Q: The target is a protein-tyrosine-phosphatase from Actinomycetes.

Target sequence: MTYRVCFVCTGNICRSPMAESVFRARVEDAGLEDRVEIDSAGTGGWHEGEAADPRTVSVLDEHGYRTGHVARQFQPSWFARLDLVVALDTGHLKALRRLAPTEEDAHKVRLLRSYAQPTPDDLDVPDPYYGGPEGFQECLEMVEEASTGLLAAVREQLEGRIA

Starting binder: SRRRRREERRIEELKRKAKPLIKEIAHEFAERHGISEEEAEEYLSRRFRHLKTPEQYERRMEVFRREGGNLKIV

Here is the predicted structure of the unmutated complex.
Amino acid sequence: MTYRVCFVCTGNICRSPMAESVFRARVEDAGLEDRVEIDSAGTGGWHEGEAADPRTVSVLDEHGYRTGHVARQFQPSWFARLDLVVALDTGHLKALRRLAPTEEDAHKVRLLRSYAQPTPDDLDVPDPYYGGPEGFQECLEMVEEASTGLLAAVREQLEGRIA
Amino acid sequence: SRRRRREERRIEELKRKAKPLIKEIAHEFAERHGISEEEAEEYLSRRFRHLKTPEQYERRMEVFRREGGNLKIV
Repeated sequence: MTYRVCFVCTGNICRSPMAESVFRARVEDAGLEDRVEIDSAGTGGWHEGEAADPRTVSVLDEHGYRTGHVARQFQPSWFARLDLVVALDTGHLKALRRLAPTEEDAHKVRLLRSYAQPTPDDLDVPDPYYGGPEGFQECLEMVEEASTGLLAAVREQLEGRIA
Repeated sequence: SRRRRREERRIEELKRKAKPLIKEIAHEFAERHGISEEEAEEYLSRRFRHLKTPEQYERRMEVFRREGGNLKIV
């Protein structure tokens, strides 16, 4: 039985590909790669077919994460197969919940930073696109911080399914 | 502190100035990206939400003035 996680931001070129890459590494380090499926998408299709932003690729590569993402648009029909939809900010959360076909599907949408320990007051991962280069590093740090708690939550769900 | 309170007042001033700038841009931005003006205003407004200093606000407003409706949706 697999647990399916999709990270979502607006364009799927900066934030959500970064989250996907980092979380995949955490899952692999935990030996859970056969139990957890990970992807990412955008709330819209403006960048479909594009690689992640070069600055996202650079920061991931510098920290030893795999790259190679291709942008795609989140589809409402995917809710049926997904266990968890991880929104990068509250705007994404709101948009995704509007797309959800049912209340049950809407409840699958959670904010990434809600998994950070301790949980910050501001749960958004800011869009780094028009900021300085430090913004991408800051985004990576936020993603890394939240990924530890996210991995623990996913592991608990997998254990609950077995028990 | 006195410096922190001065910065907070400046940020509030910049927030007030950003609103008409966002509205000025929103129509063309919405058309370019195939979204409603309401969605465009919400998206553009969120680009200011995480900023912490007057300088960050000023830089973002400068980008908005320069790019206008050509801002990328990301």

A: All structures and binding outcomes here are computed predictions, not laboratory measurements.

Q: The first step changes the binder's histidine 33 to lysine, arginine 47 to asparagine and lysine 72 to tryptophan. On the target, the originals meet Trp46, Asp127 and the Tyr129–Tyr130 pair, respectively. What happens?

A: The variant is far less likely to bind, by the model. It cannot be placed reliably, so contacts offer no explanation. The starting binder remains the reference, the design each step builds on.

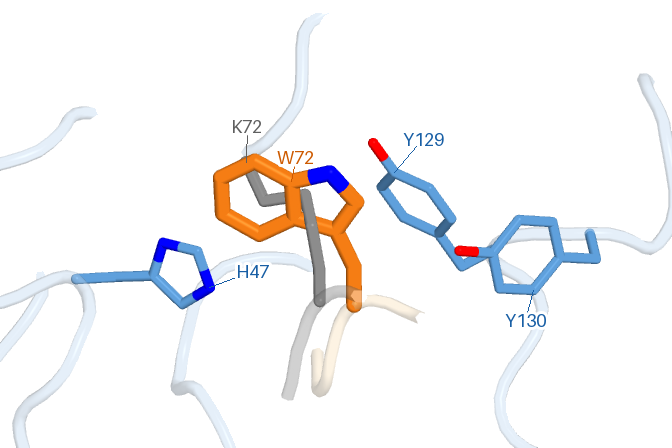
Lysine 72 to tryptophan near target His47, Tyr129 and Tyr130, with the old side chain gray, the new orange and target residues blue. Only one of the repeated predictions is pictured each time, with dashes for its possible hydrogen bonds; the discussion ignores those that don't recur across predictions.

Q: What about tyrosine 43 to phenylalanine, arginine 60 to glutamate and leucine 71 to threonine? The tyrosine grazes target Thr10 and Asp127, the arginine brushes Tyr130 and Gly131, and the leucine rests on Tyr130.

A: Together they are predicted to be strongly deleterious, with no dependable complex to show why.

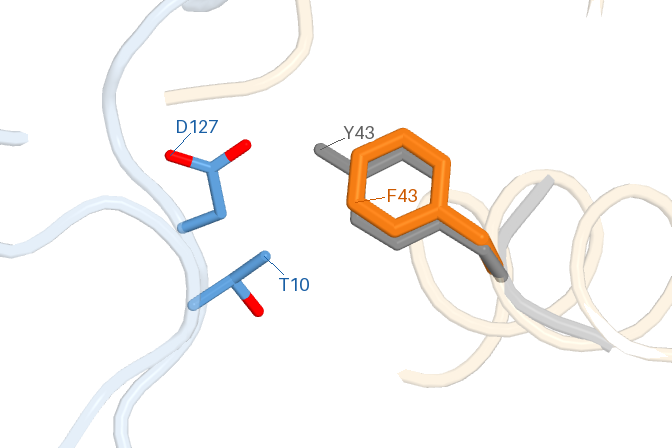
Tyrosine 43 to phenylalanine, overlaid on the earlier pose beside target Thr10 and Asp127.

Q: Next come arginine 49 to glutamine, isoleucine 73 to lysine and valine 74 to isoleucine. The arginine pairs with target Asp122 and Asp124, the isoleucine contacts Thr10, Trp46 and His47, and the valine meets Gly11 and Tyr129.

A: Predicted binding becomes much less likely, and the binder's position is uncertain. Putting a charge against the target's Trp46 may be costly, but that replacement is not isolated.

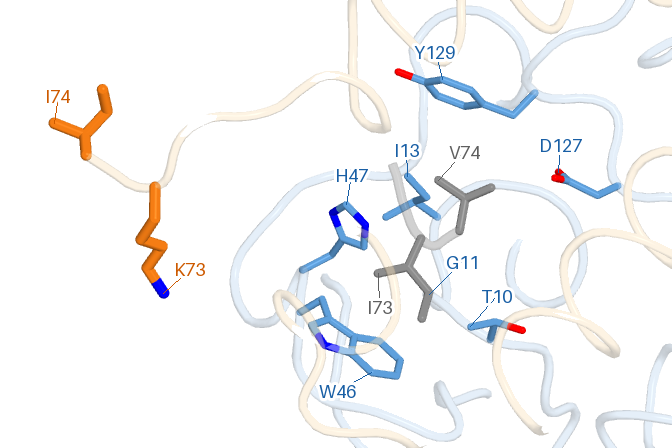
Valine 74 to isoleucine and isoleucine 73 to lysine, overlaid on the earlier pose near target Gly11, Trp46 and Tyr129.

Q: And histidine 50 to phenylalanine, lysine 72 to alanine and isoleucine 73 to valine? The histidine lies against target Pro126, the lysine against Tyr129, and the isoleucine against Thr10 and Trp46.

A: The model rates this step strongly deleterious and finds no convincing arrangement. Shorter side chains in the binder's tail might cover too little surface.

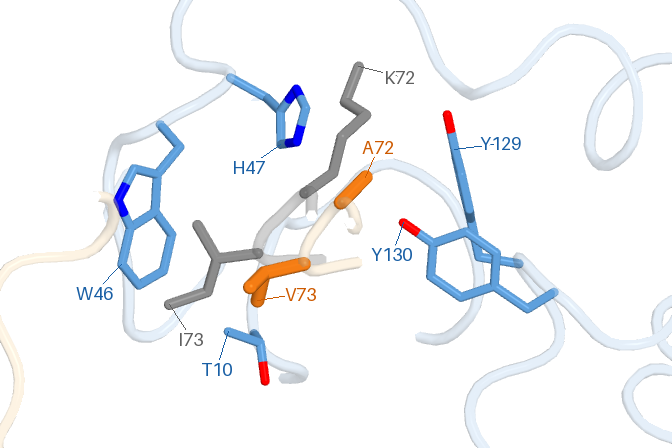
Isoleucine 73 to valine and lysine 72 to alanine, with target Thr10, Trp46 and Tyr129.

Q: How about glutamate 42 to leucine, tyrosine 43 to histidine and leucine 71 to histidine? The glutamate just reaches target Lys94, the tyrosine skims Thr10 and Asp127, and the leucine leans on Tyr130.

A: This binder is far less likely to bind, by the model. Its placement is too uncertain to reveal a cause.

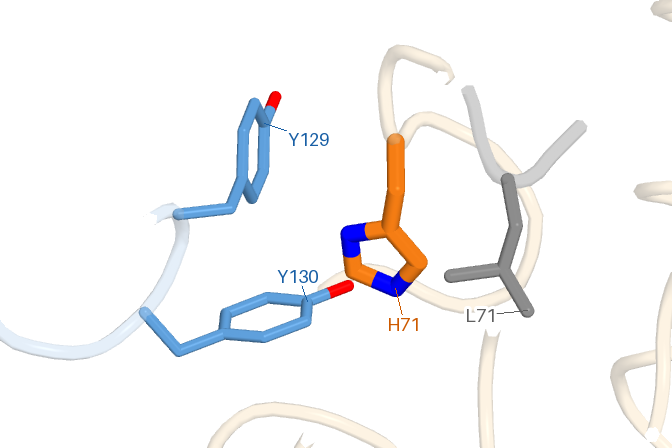
Leucine 71 to histidine beside target Tyr129 and Tyr130.

Q: Now take histidine 33 to tyrosine in the first helix and arginine 49 to lysine in the second. The histidine sits against target Trp46, and the arginine forms salt bridges with Asp122 and Asp124.

A: The pair is predicted to be beneficial and becomes the reference. Binder Tyr33 keeps the packing and backbone hydrogen bond with Trp46, Lys49 bridges only to Asp124, and Lys72 gains contact with target His47. A larger aromatic ring may suit the tryptophan, though either replacement could be responsible.

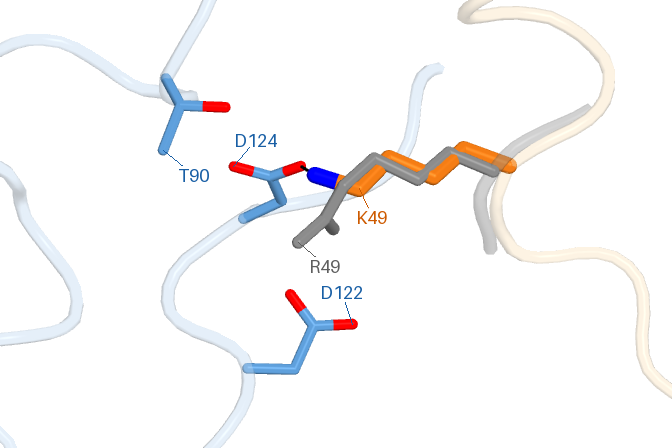
Arginine 49 to lysine, with target Thr90, Asp122 and Asp124.

Q: What of arginine 46 to methionine, valine 63 to leucine and leucine 71 to isoleucine? The arginine bridges to target Asp89 and Asp124 and hydrogen-bonds to Thr90, while the others touch Tyr130.

A: The prediction is neutral, so the reference stands. Binder Met46 rests on Asp89, the Tyr130 contacts persist, and Lys72 leaves target His47. The arginine's salt bridges seem dispensable, unless the other replacements compensate.

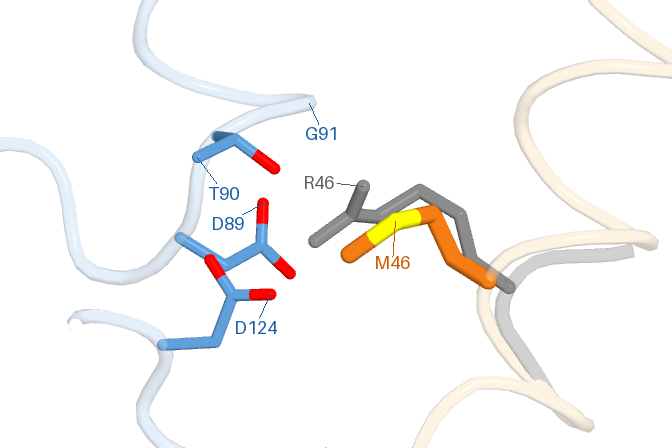
Arginine 46 to methionine among target Asp89, Thr90, Gly91 and Asp124.

Q: Consider glutamate 42 to aspartate and isoleucine 73 to methionine. In this reference the glutamate forms a salt bridge with target Lys94, and the isoleucine nestles against Thr10 and Trp46.

A: By the model, binding is much less likely. Binder Met73 keeps those contacts, but Asp42 has no stable partner and Tyr43 loses target Thr10. Aspartate may be too short to reach Lys94, although the methionine could also contribute.

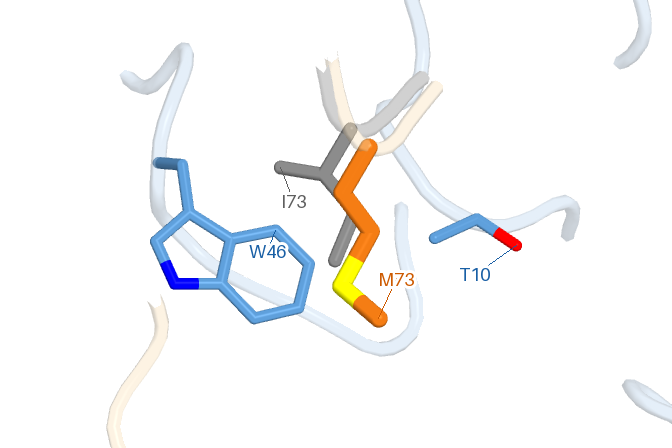
Isoleucine 73 to methionine beside target Thr10 and Trp46.

Q: What follows from arginine 46 to glutamine, arginine 60 to valine and leucine 71 to aspartate? The first pairs with target Asp89 and Asp124, and the others lie against Tyr130.

A: A strongly deleterious effect is predicted. Binder Gln46 hardly reaches Asp89. Binder Asp71 and Tyr43 gain hydrogen bonds to target Tyr130 and Asp127, but Lys72 loses its backbone bond to Tyr130, and Glu42 its salt bridge. The new bonds may not repay the cost of stripping water from an aspartate beside aromatic rings.

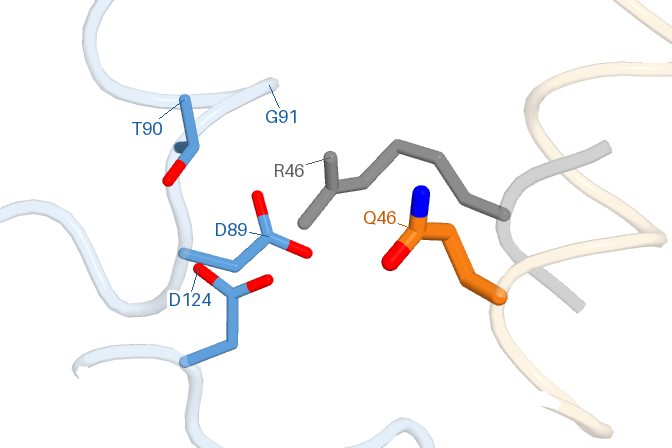
Arginine 46 to glutamine near target Asp89, Thr90 and Asp124.

Q: And tyrosine 43 to phenylalanine with isoleucine 73 to methionine? Both originals touch target Thr10, and the isoleucine also meets Trp46 and His47.

A: This variant is less likely to bind, by the model. Binder Phe43 holds on to Thr10 while Met73 does not. Binder Val74 gains a backbone hydrogen bond to target Arg15, and Lys72 loses His47. Both steps with Met73 fare poorly, hinting that branched isoleucine fits better.

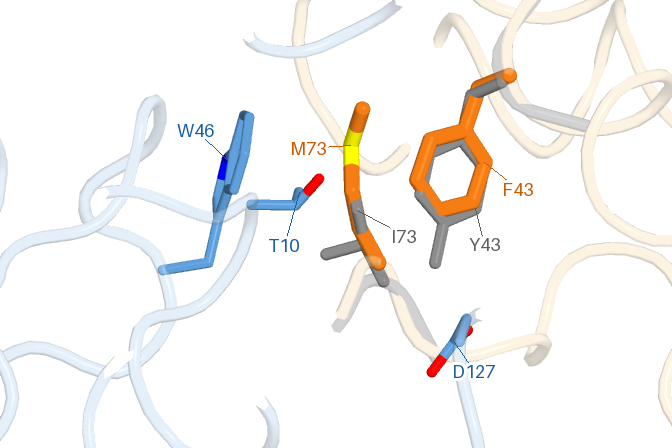
Isoleucine 73 to methionine and tyrosine 43 to phenylalanine, with target Thr10, Trp46 and Asp127.

Q: Next are histidine 50 to methionine and lysine 72 to threonine, both in loops. The histidine now hydrogen-bonds to target Asp122 and Asp124, and the lysine lies along His47 and Tyr129.

A: They are predicted to be deleterious. Binder Met50 touches target Asp122 and Pro126 without hydrogen bonds, which its side chain cannot donate, and the shorter Thr72 misses His47. Either loss could matter.

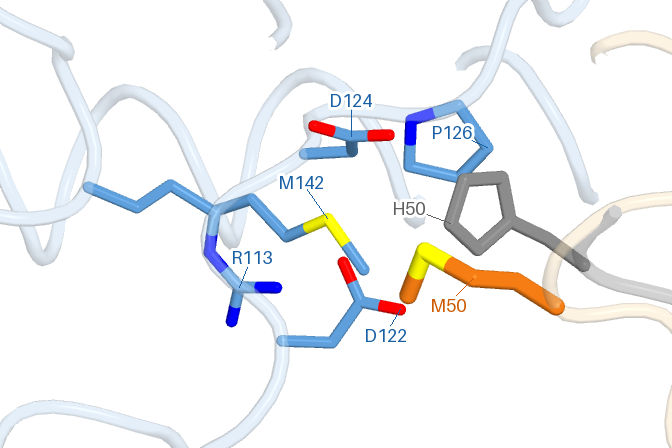
Histidine 50 to methionine near target Asp122, Asp124 and Pro126.

Q: What about arginine 46 to methionine, arginine 47 to glutamine and leucine 71 to isoleucine? Binder Arg46 bridges to target Asp89 and Asp124, Arg47 pairs with Asp127 close to target Arg15, and Leu71 touches Tyr130.

A: The model finds this design more likely to bind, and it becomes the reference. The new residues rest against Asp89, Asp127 and Tyr130, respectively. Binder Met46 and Ile71 also appear in the neutral step, which points to Gln47, plausibly because it removes repulsion from Arg15. That step also alters position 63, however, so the comparison is imperfect.

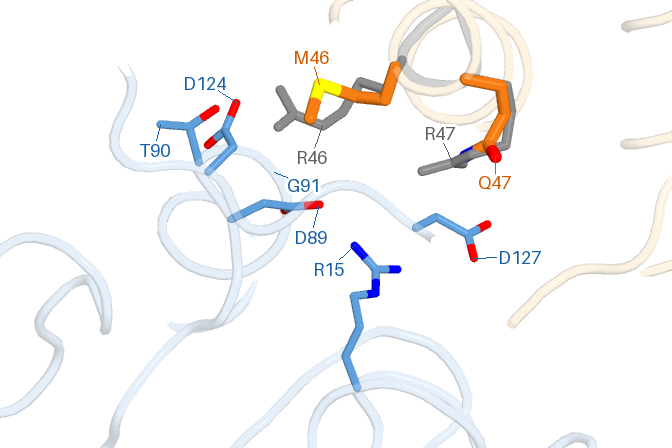
Arginine 46 to methionine and arginine 47 to glutamine, with target Arg15, Asp89 and Asp127.

Q: Then come glutamine 47 to phenylalanine, isoleucine 71 to arginine and isoleucine 73 to lysine. The glutamine contacts target Asp127, and the isoleucines cover Tyr130, Thr10 and Trp46.

A: The predicted effect is strongly deleterious, and no trustworthy complex emerges. Charged side chains may be poor substitutes for the tail's hydrophobic contacts.

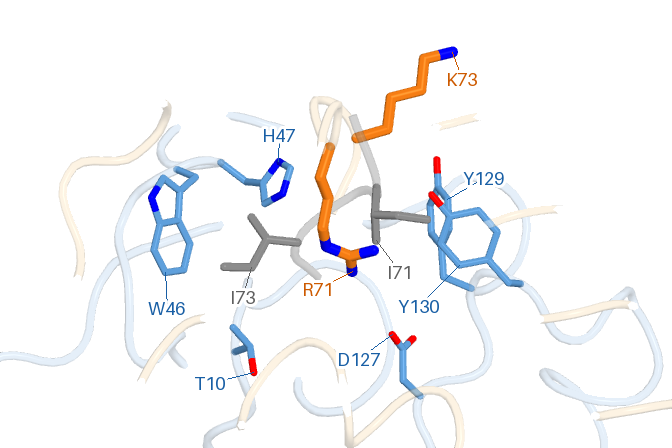
Isoleucine 73 to lysine and isoleucine 71 to arginine, overlaid on the earlier pose near target Trp46 and Tyr130.

Q: How do methionine 46 to phenylalanine, lysine 49 to glutamate and histidine 50 to asparagine fare? The originals face the target's Asp89, Asp122 and Asp124.

A: Binding is far less likely, by the model, which cannot settle on a placement. Glutamate could be repelled by this acidic patch, though its share is unknown.

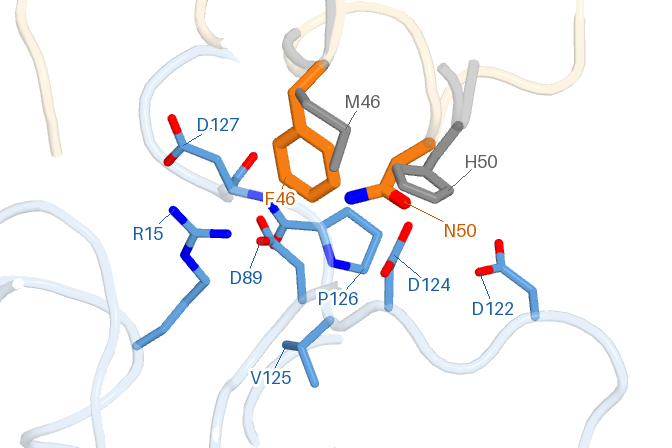
Histidine 50 to asparagine and methionine 46 to phenylalanine, overlaid on the earlier pose near target Asp89, Asp122 and Asp124.

Q: And tyrosine 33 to isoleucine with isoleucine 73 to leucine? Both originals press against target Trp46.

A: This pair is predicted to be strongly deleterious. Binder Leu73 retains the old contacts, Ile33 touches Trp46 without the backbone hydrogen bond, and Glu42 parts from target Lys94. Shape around Trp46 may matter beyond hydrophobicity alone.

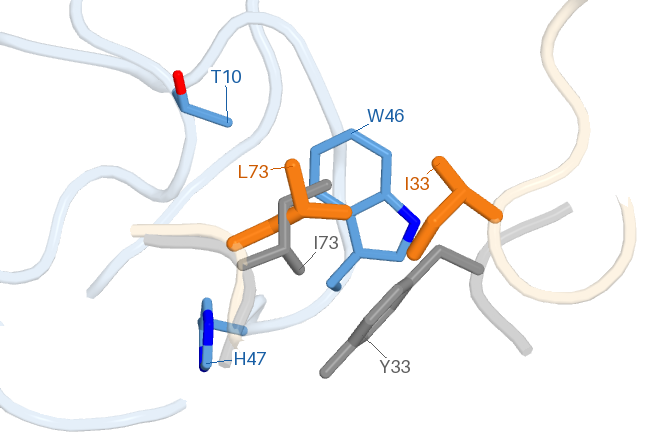
Isoleucine 73 to leucine and tyrosine 33 to isoleucine, with target Thr10, Trp46 and His47.

Q: What of histidine 50 to asparagine, arginine 60 to phenylalanine and valine 74 to methionine? The histidine bonds to target Asp122 and Asp124, the arginine touches Tyr130, and the valine meets Gly11, Ile13, Cys14 and Tyr129.

A: The model makes binding much less likely. Binder Asn50 only brushes Asp124, Phe60 stays on Tyr130, and Met74 also reaches target Asp53 and Asp127. The binder shifts, gaining contacts with Tyr129 and Tyr130 but losing the hydrogen bond to target Trp46 and the salt bridge to Lys94. The longer methionine or the lost histidine bonds might drive that shift.

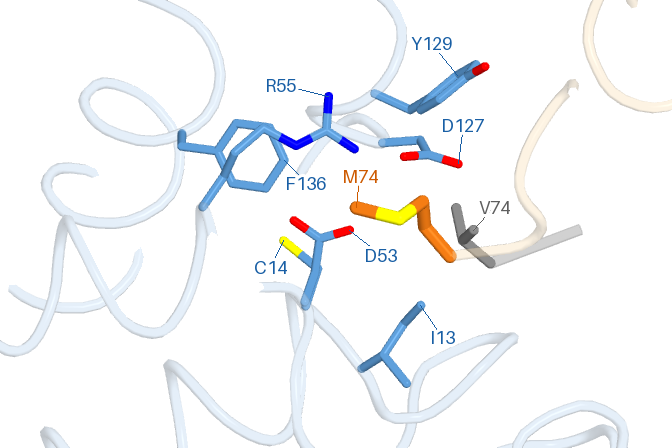
Valine 74 to methionine among target Ile13, Cys14, Asp53, Asp127 and Tyr129.

Q: Which design is best overall?

A: The reference carrying Tyr33, Met46, Gln47, Lys49 and Ile71. By the model, it is far more likely to bind than the start, and its interface is predicted with confidence.

Final binder: SRRRRREERRIEELKRKAKPLIKEIAHEFAERYGISEEEAEEYLSMQFKHLKTPEQYERRMEVFRREGGNIKIV

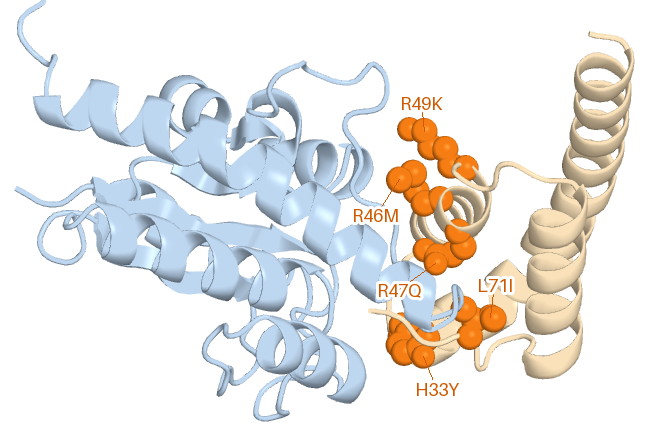
The final complex, with the target pale blue, the binder pale orange and side chains that differ from the start as orange spheres.

Q: What does this target want from a binder?

A: Replacements come in groups, so individual preferences are inferred. The predictions favor a branched hydrophobic tail: Ile71 on target Tyr130, Ile73 on Thr10 and Trp46, and a compact Val74 beside Ile13 and Cys14. The tail's backbone hydrogen-bonds to target Gly11, His47 and Tyr130, while its long Lys72 spans His47 and Tyr129.

Elsewhere on the binder, they favor aromatic Tyr33 against target Trp46, Glu42 reaching Lys94, positive Lys49 and hydrogen-bonding His50 at Asp124, and uncharged Gln47 near Arg15. Methionine appears sufficient at 46. They disfavor combinations that put charge at 71 or 73, reshape Ile73, enlarge Val74, shorten Glu42, make position 49 acidic or remove the hydrogen bonds of His50.